Scientist: The target is a Nocardia protein with an HTH-type transcriptional regulator MT1864/Rv1816-like C-terminal domain, and we may have only that domain. Its site is mostly helical, with hydrophobic side chains bordered by charged ones.

The target sequence is: MRGFADLGARFAVHDNEIPRVRIDRMAGEYIDFAAQRPEMFTPMFRHDLLQGSGENLRRKTIPIYRSWADLVAGCVPDRAEERAFGLWTNLHGIATLVANGSVELIAPGIDPNRLALRTVAQHLAD

The starting design, an 85-residue minibinder, is: PSPFLRSVIEILEEHEISEEQSEFTLELARDAEDAAAKLAASGKPDPELAGDISFAFQMTVLLLAMLAADAKARHEAESGGGGSN

Predicted structure:
């Protein structure tokens, strides 16, 4: 009964830290997961999988995303939905390329953690 | 357990995530894997369900990152005093 809505409220009540600091920490953890546990970002390619009704999954996934978007809005309310989505997609892209070894192959001089923090700064500045 | 689910479990344990948050996270991860297995076994195309499954894996990772970040902040606060002796 308390899982989905309650989870979102719990993220919103973490009041001991400034939202920008929480976003920076989350970005670091996201990249660290990709480096340490790449299997979490390497989906099984099942191109034959197709759409369907996933209402049970959406009851869990939507509140999680809302918690992320609310965190971003708490930091910068202007265009917060666009900023939150853009930031997450960028972090996910960096993480995916870390996990599959592409950063080392294509751009071996890039530090993914530093790039992630710079990406956070860029999405939250304008 | 799958490699994905094992990683979820290990992260939850490493960061001492609360039982309630761990249960929610594991339920999502298992629901996503169960739905993927059922979709494959059905032999029927279901693109909306496939999209929801993909997003569920992605949101599991996002949730773990947020929980781990908060847990690290808590652990640093607990150890930052250098002992209370």
């Amino acid at each position: 009964m308390r899982g989905f809505a309650d989870l979102g409220a719990r993220f919103a009540v973490h009041d001991n830290e400034i939202p920008r600091v929480r976003i920076d920490r989350m970005a670091g953890e996201y990249i660290d997961f990709a480096a340490q546990r790449p299997e979490m970002f390497t989906p099984m390619f099942r191109h034959d999988l197709l759409q369907g009704s996933g209402e049970n999954l959406r009851r869990k996934t939507i509140p999680i995303y809302r918690s992320w978007a609310d965190l971003v809005a708490g930091c910068v309310p202007d265009r917060a939905e666009e900023r939150a989505f853009g930031l997450w997609t960028n972090l996910h892209g960096i993480a995916t390329l870390v996990a599959n070894g592409s950063v080392e192959l294509i751009a071996p001089g890039i530090d993914p953690n530093r790039l992630a923090l710079r990406t956070v700064a860029q999405h939250l500045a304008d | 357990p799958s490699p994905f689910l094992r990683s979820v479990i290990e992260i939850l344990e490493e960061h001492e995530i609360s039982e309630e948050q761990s249960e929610f996270t594991l339920e999502l991860a298992r629901d996503a894997e169960d739905a993927a297995a059922k979709l494959a076994a059905s032999g029927k195309p279901d693109p909306e369900l496939a999209g929801d499954i993909s997003f569920a894996f992605q949101m599991t990772v996002l949730l773990l990152a947020m929980l781990a970040a908060d847990a690290k902040a808590r652990h640093e606060a607990e150890s930052g005093g250098g002992g209370s002796n």

Colleague: The complexes are models, so every structure and outcome is computed rather than measured.

Scientist: In the first trial, how does S18D+D34N+K38R+A69S fare against the start?

Colleague: It is predicted to fare better and becomes the working design. Binder Ser69, in helix 3, rests against target Arg25 and Met26 as alanine does, and the other changed positions make no steady contact. Binder Glu48 gains a salt bridge to target Arg58, but no single change can take the credit.

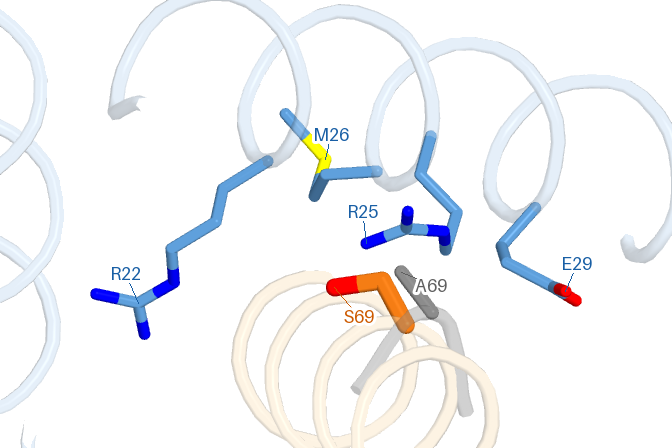
A69S near target Arg25 and Met26, with the old side chain gray, the new one orange and target residues blue. The close-ups each come from a single predicted structure, whose polar contacts are dashed; a bond that most other predictions lack is treated as absent in the text.

Scientist: Would dropping D52A+L63Y+A65F mean missing a better binder?

Colleague: No, predicted binding falls sharply, with no reliable pose. In the working design, binder Asp52 pairs with target Arg58, Leu63 meets target Ile64, and Ala65 sits against target Met26, Tyr30 and Phe33. Losing that charge while crowding aromatic rings into helix 3 may spoil the fit.

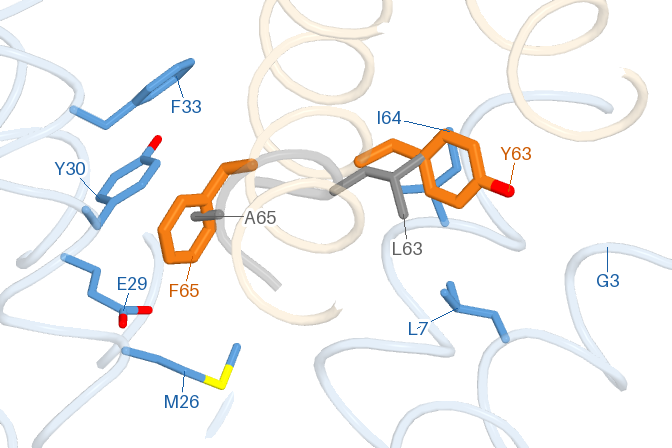
A65F and L63Y among target Leu7, Met26, Tyr30, Phe33 and Ile64.

Scientist: Rank V61P against the working design.

Colleague: The variant is predicted to bind more strongly, so it carries forward. Like valine, binder Pro61 nestles against target Tyr30, Met40 and Phe41, while binder Leu63 gains target Leu7. Proline usually disrupts helices, but here it may adjust helix 3 favorably.

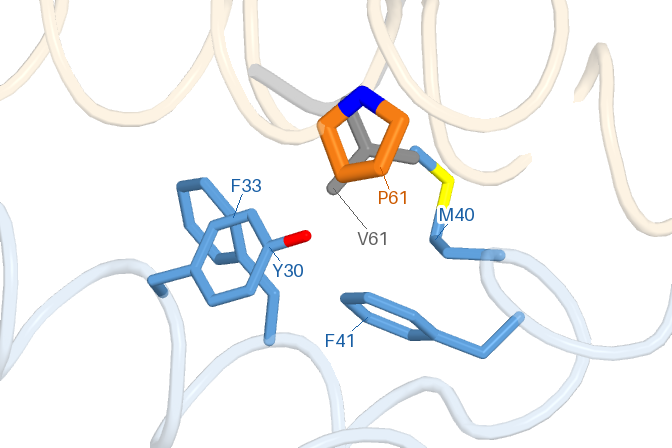
V61P beside target Tyr30, Met40 and Phe41.

Scientist: Does E10Y+Q21W+L28Q+R38L weaken or strengthen the association?

Colleague: It weakens it greatly in the model, and the pose shifts. All the changed positions lose steady contact, including binder Glu10's salt bridge to target Arg37 and binder Leu28's packing on target Lys60. Helices 1 and 2 may need such contacts to stay seated.

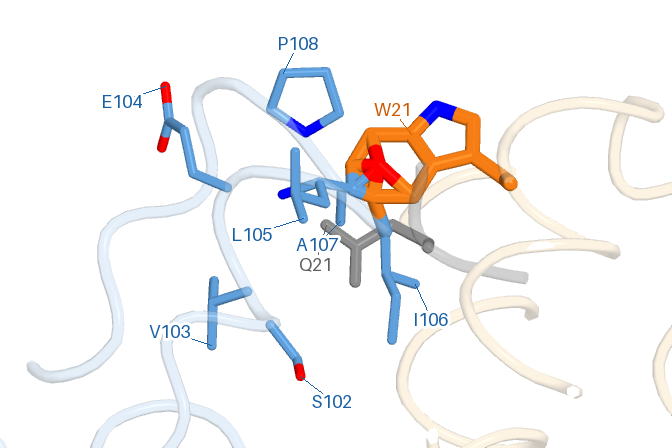
Q21W near target Ser102 through Pro108, with the old binder laid onto the new pose.

Scientist: How does H15Y+A50S compare?

Colleague: It fares better in the prediction and is the new working design. In binder helix 1, His15 only grazes target Glu29, whereas tyrosine hydrogen-bonds to it and lies against target Phe33. Position 50 makes no steady contact either way, so tyrosine's longer reach is the likelier cause, though it isn't tested alone.

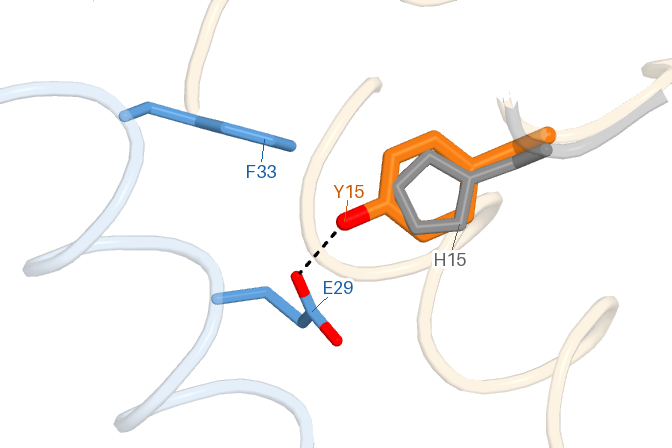
H15Y beside target Glu29 and Phe33.

Scientist: Would I lose a better binder by dropping V8Y+N34I?

Colleague: No, computed binding declines steeply. Binder Tyr8 keeps valine's contact with target Met40 and adds a hydrogen bond to its backbone, but neighboring Ser7 loses its hold on target Glu39 and Met40. Binder position 34 moves from target Leu50 to Gly52. The larger ring may be displacing helix 1.

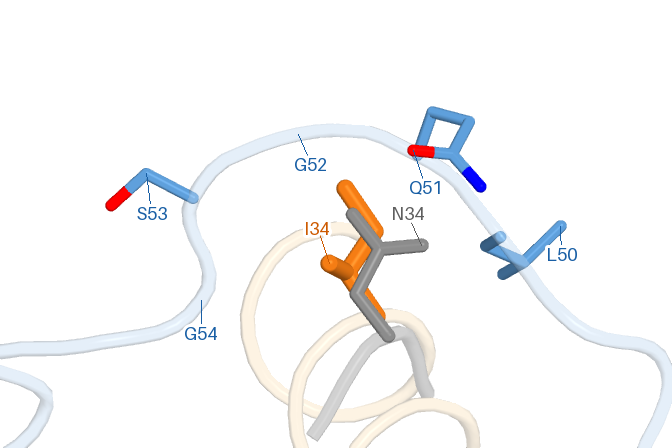
N34I beside the target stretch from Leu50 to Gly54.

Scientist: Which binds more strongly, P3A+N34E+Q58A or the working design?

Colleague: The working design, by prediction. Binder position 3 still touches target Glu39, but Glu34 gives up target Leu50. In helix 3, binder Gln58 reaches target Trp88 and His92, while alanine keeps only Trp88. Either loss could matter.

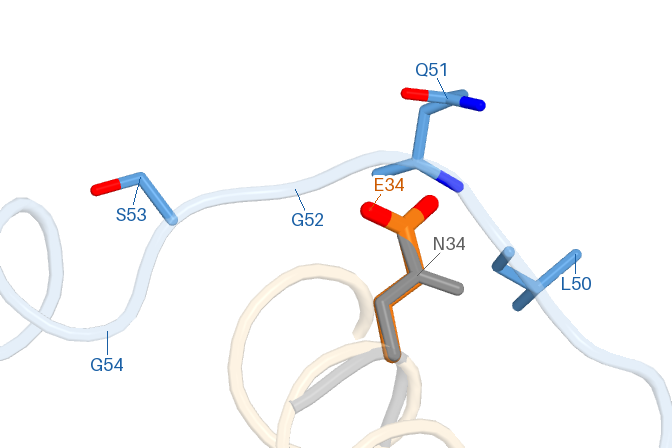
N34E near target Leu50, Gln51 and Gly52.

Scientist: Does A37L strengthen or weaken the association?

Colleague: It is predicted to weaken it. Binder Ala37, in helix 2, just brushes target Arg46, and leucine finds no steady partner. The added bulk buys no packing, though the contacts don't really explain the decline.

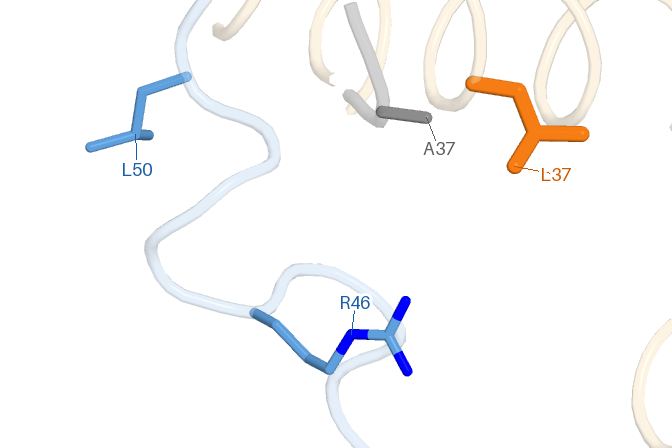
A37L near target Arg46 and Leu50.

Scientist: How does F24M+E48Q+L64M+D70S fare?

Colleague: Far worse, in the model. Binder Met24 trades target Lys60 and Ile64 for Gly3 and Leu7, while Met64 keeps leucine's partners. Neutralizing binder Glu48 and Asp70 removes their salt bridges to target Arg58 and Arg22, plus Asp70's hydrogen bond to target His14. The lost charge pairing is a plausible cause.

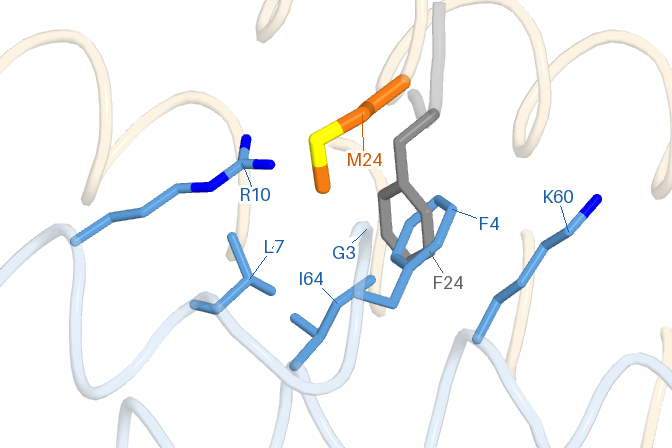
F24M among target Gly3, Phe4, Leu7, Lys60 and Ile64.

Scientist: I'm tempted to drop F4V+E27F+A37K. Would I miss a better binder?

Colleague: No, it is expected to bind much more weakly. Binder Phe4 covers target Met40 and Pro43, and the shorter valine loses both. Binder Phe27 only skims target Lys60, as glutamate does, and Lys37 finds no steady partner. Helix 1 probably misses its ring.

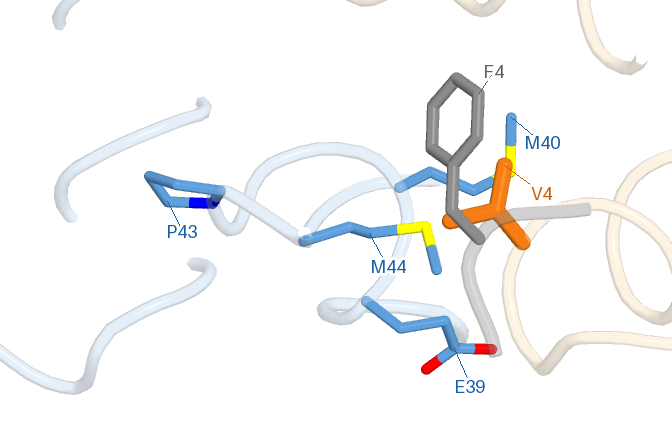
F4V near target Glu39, Met40, Pro43 and Met44.

Scientist: Where does L28Y+D31Y+D70Q rank?

Colleague: Far below the working design in predicted binding. The new helix 2 tyrosines add packing and hydrogen-bond to target Thr61 and Asn56, respectively. However, binder Asp31's salt bridge to target Lys60 goes, as does Asp70's to target Arg22. The added surface apparently cannot replace those charges.

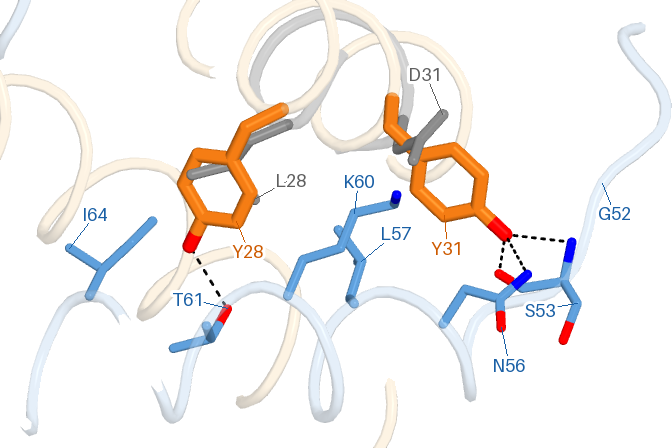
D31Y and L28Y beside target Asn56, Leu57, Lys60 and Thr61.

Scientist: Does A40H weaken or strengthen the association?

Colleague: Neither, according to the prediction, so the working design stays. This helix 2 position has no steady target contact with either side chain, which probably explains its tolerance.

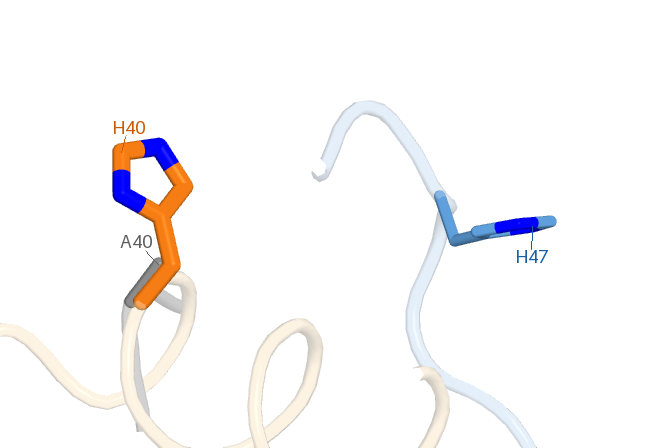
A40H near target His47.

Scientist: How does N34E+M66F do?

Colleague: It is predicted to do far worse. Binder Met66, in helix 3, fits among target Phe11, Ser67, Trp68 and Leu71. Phenylalanine swaps Phe11 for Met26, and binder Leu62 loses target Trp88. A rigid ring may fit poorly, but binder Glu34 again loses target Leu50, so the blame is uncertain.

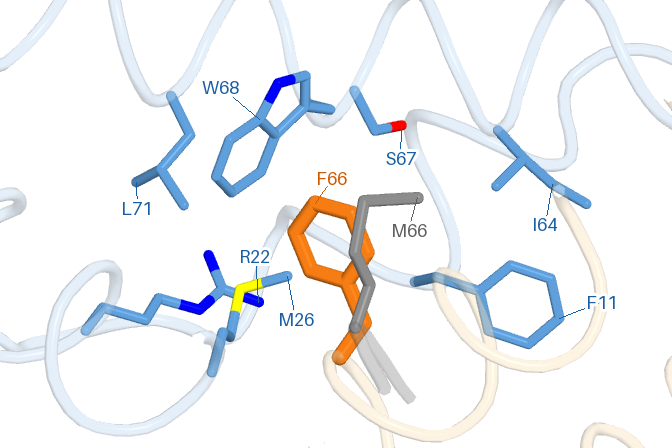
M66F among target Phe11, Met26, Ser67, Trp68 and Leu71.

Scientist: Would leaving out E14R+E27Y cost us a better binder?

Colleague: No, modelled binding is about the same, and it isn't carried forward. The original glutamates only graze target Arg37 and Lys60. Binder Arg14 hydrogen-bonds to target Gln36 and Tyr27 leans on target Lys60, without any clear net benefit.

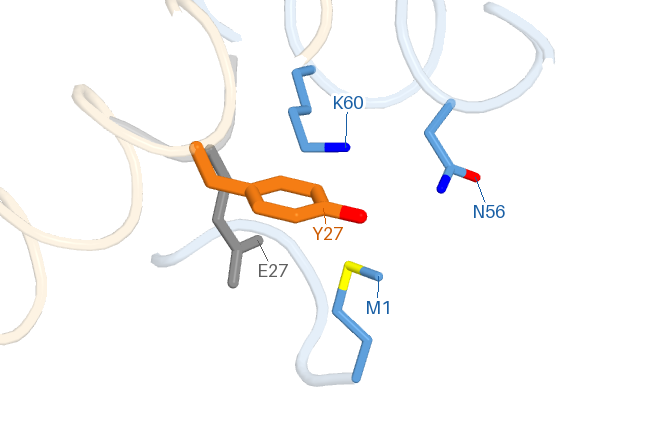
E27Y near target Asn56 and Lys60.

Scientist: Rank M66E+A73M against the working design.

Colleague: The working design is predicted to bind more strongly. Binder Glu66 gains a salt bridge to target Arg22 and a hydrogen bond to target Ser67, but loses target Trp68 and Leu71. Binder Met73 now reaches target Glu17. Putting a charge in methionine's greasy pocket probably costs more than it earns.

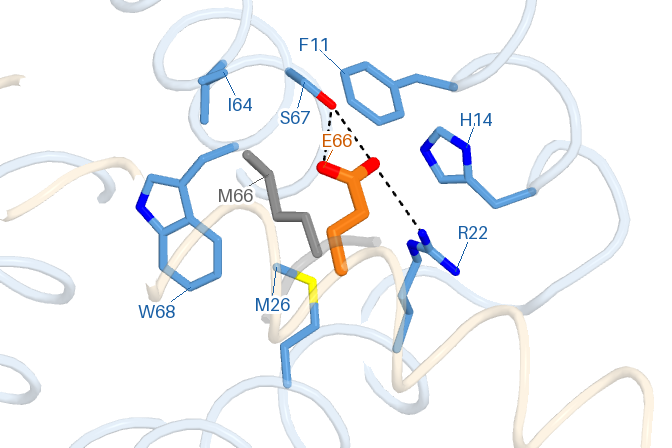
M66E among target Phe11, Arg22, Met26, Ser67 and Trp68.

Scientist: Does D18S strengthen or weaken the association?

Colleague: It does neither in the model, so aspartate stays. This binder loop residue loses the salt bridge it has by now formed with target Arg10, but binder Glu20 picks one up, perhaps compensating.

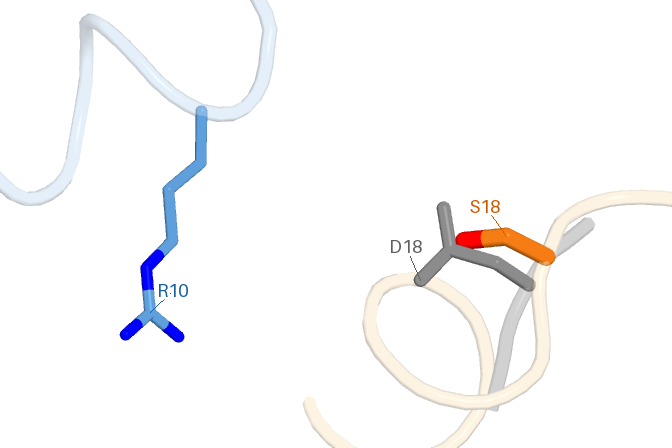
D18S near target Arg10.

Scientist: How does S7N+A40R+I53R fare?

Colleague: Better, by prediction, and it becomes the working design. Binder Ser7 hydrogen-bonds to target Glu39, while asparagine bonds to target Arg37 instead and keeps touching Met40. Binder Arg40 has no steady contact, and Arg53 only brushes target Leu57, as isoleucine does. The switched bond may help, but it isn't isolated.

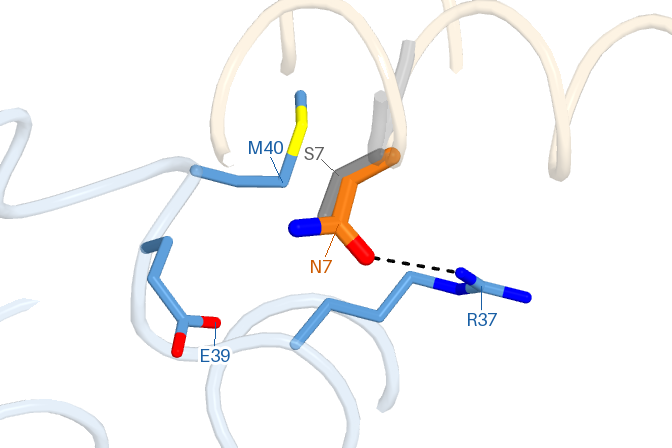
S7N beside target Arg37, Glu39 and Met40.

Scientist: Would dropping R38M+E48L+P61T mean missing a better binder?

Colleague: No, predicted binding drops a long way and the pose moves. Binder position 38 is barely engaged either way, while Leu48 forfeits the salt bridge to target Arg58. Binder Thr61 keeps proline's aromatic neighbors and bonds to target Met40's backbone, but may suit this nonpolar spot less well.

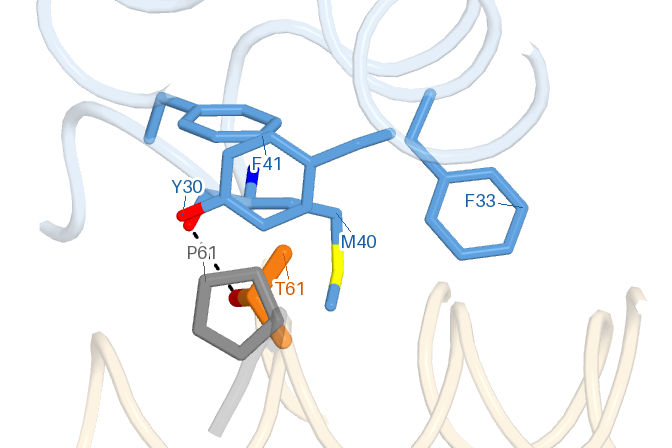
P61T beside target Tyr30, Met40 and Phe41.

Scientist: Which binds more strongly, P3D+D52W+L63Q+L64M or the working design?

Colleague: The working design, by a wide predicted margin, and the variant has no trustworthy pose. Binder Pro3 lies against target Glu39, which could repel aspartate. Binder Asp52's pairing with target Arg58 is removed, polar glutamine replaces the leucine facing target Leu7 and Ile64, and methionine replaces the one facing target Phe33. Their separate effects are unknown.

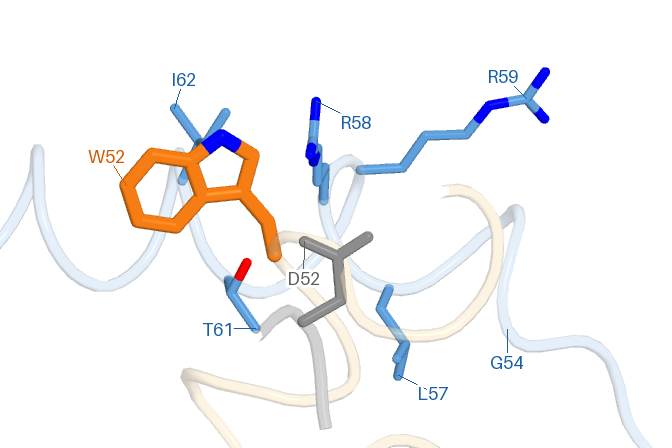
D52W near target Leu57 and Arg58, with the variant laid onto the earlier design's pose.

Scientist: Which design is best overall?

Colleague: The one carrying S7N+H15Y+S18D+D34N+K38R+A40R+A50S+I53R+V61P+A69S. It is predicted to bind far better than the start, with a confidently modelled interface.

Its sequence is: PSPFLRNVIEILEEYEIDEEQSEFTLELARDAENAAARLRASGKPDPELSGDRSFAFQMTPLLLAMLASDAKARHEAESGGGGSN

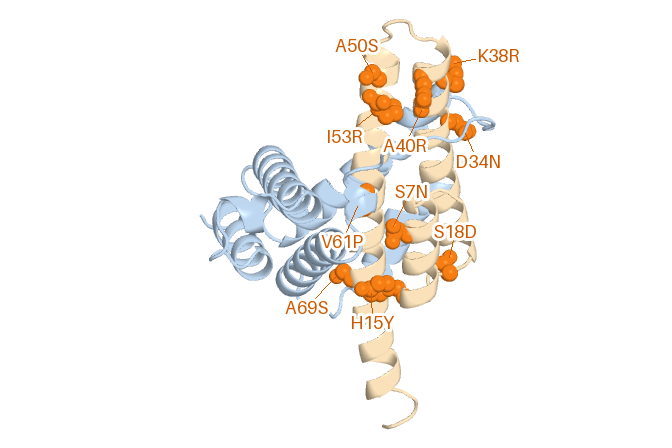
The whole final complex, with the target pale blue, the binder pale orange and side chains that differ from the start as orange spheres.

Scientist: What does this target want from a binder?

Colleague: The predictions favor a closely fitted hydrophobic face on binder helix 3. Pro61 meets target Tyr30 and Phe41, small Ala65 meets target Met26 and Phe33, and Met59, Leu62, Leu63 and flexible Met66 cover target Leu7, Phe11, Ile64, Trp68 and Trp88. The other helices contribute aromatics: binder Phe4 on target Met40, Phe24 on target Ile64, and Tyr15 bonding to target Glu29.

Around that core, they favor acids facing the target's bases: binder Glu10 with Arg37, Asp31 with Lys60, Glu48 and Asp52 with Arg58, and Asp70 with Arg22. Asparagines at binder positions 7 and 34 add hydrogen bonds.

They disfavor removing those acids, crowding helix 3 with rings, putting polar groups at binder positions 63 or 66, and leucine at 37. Most of this comes from combined changes, so the pattern is firmer than any one residue's role.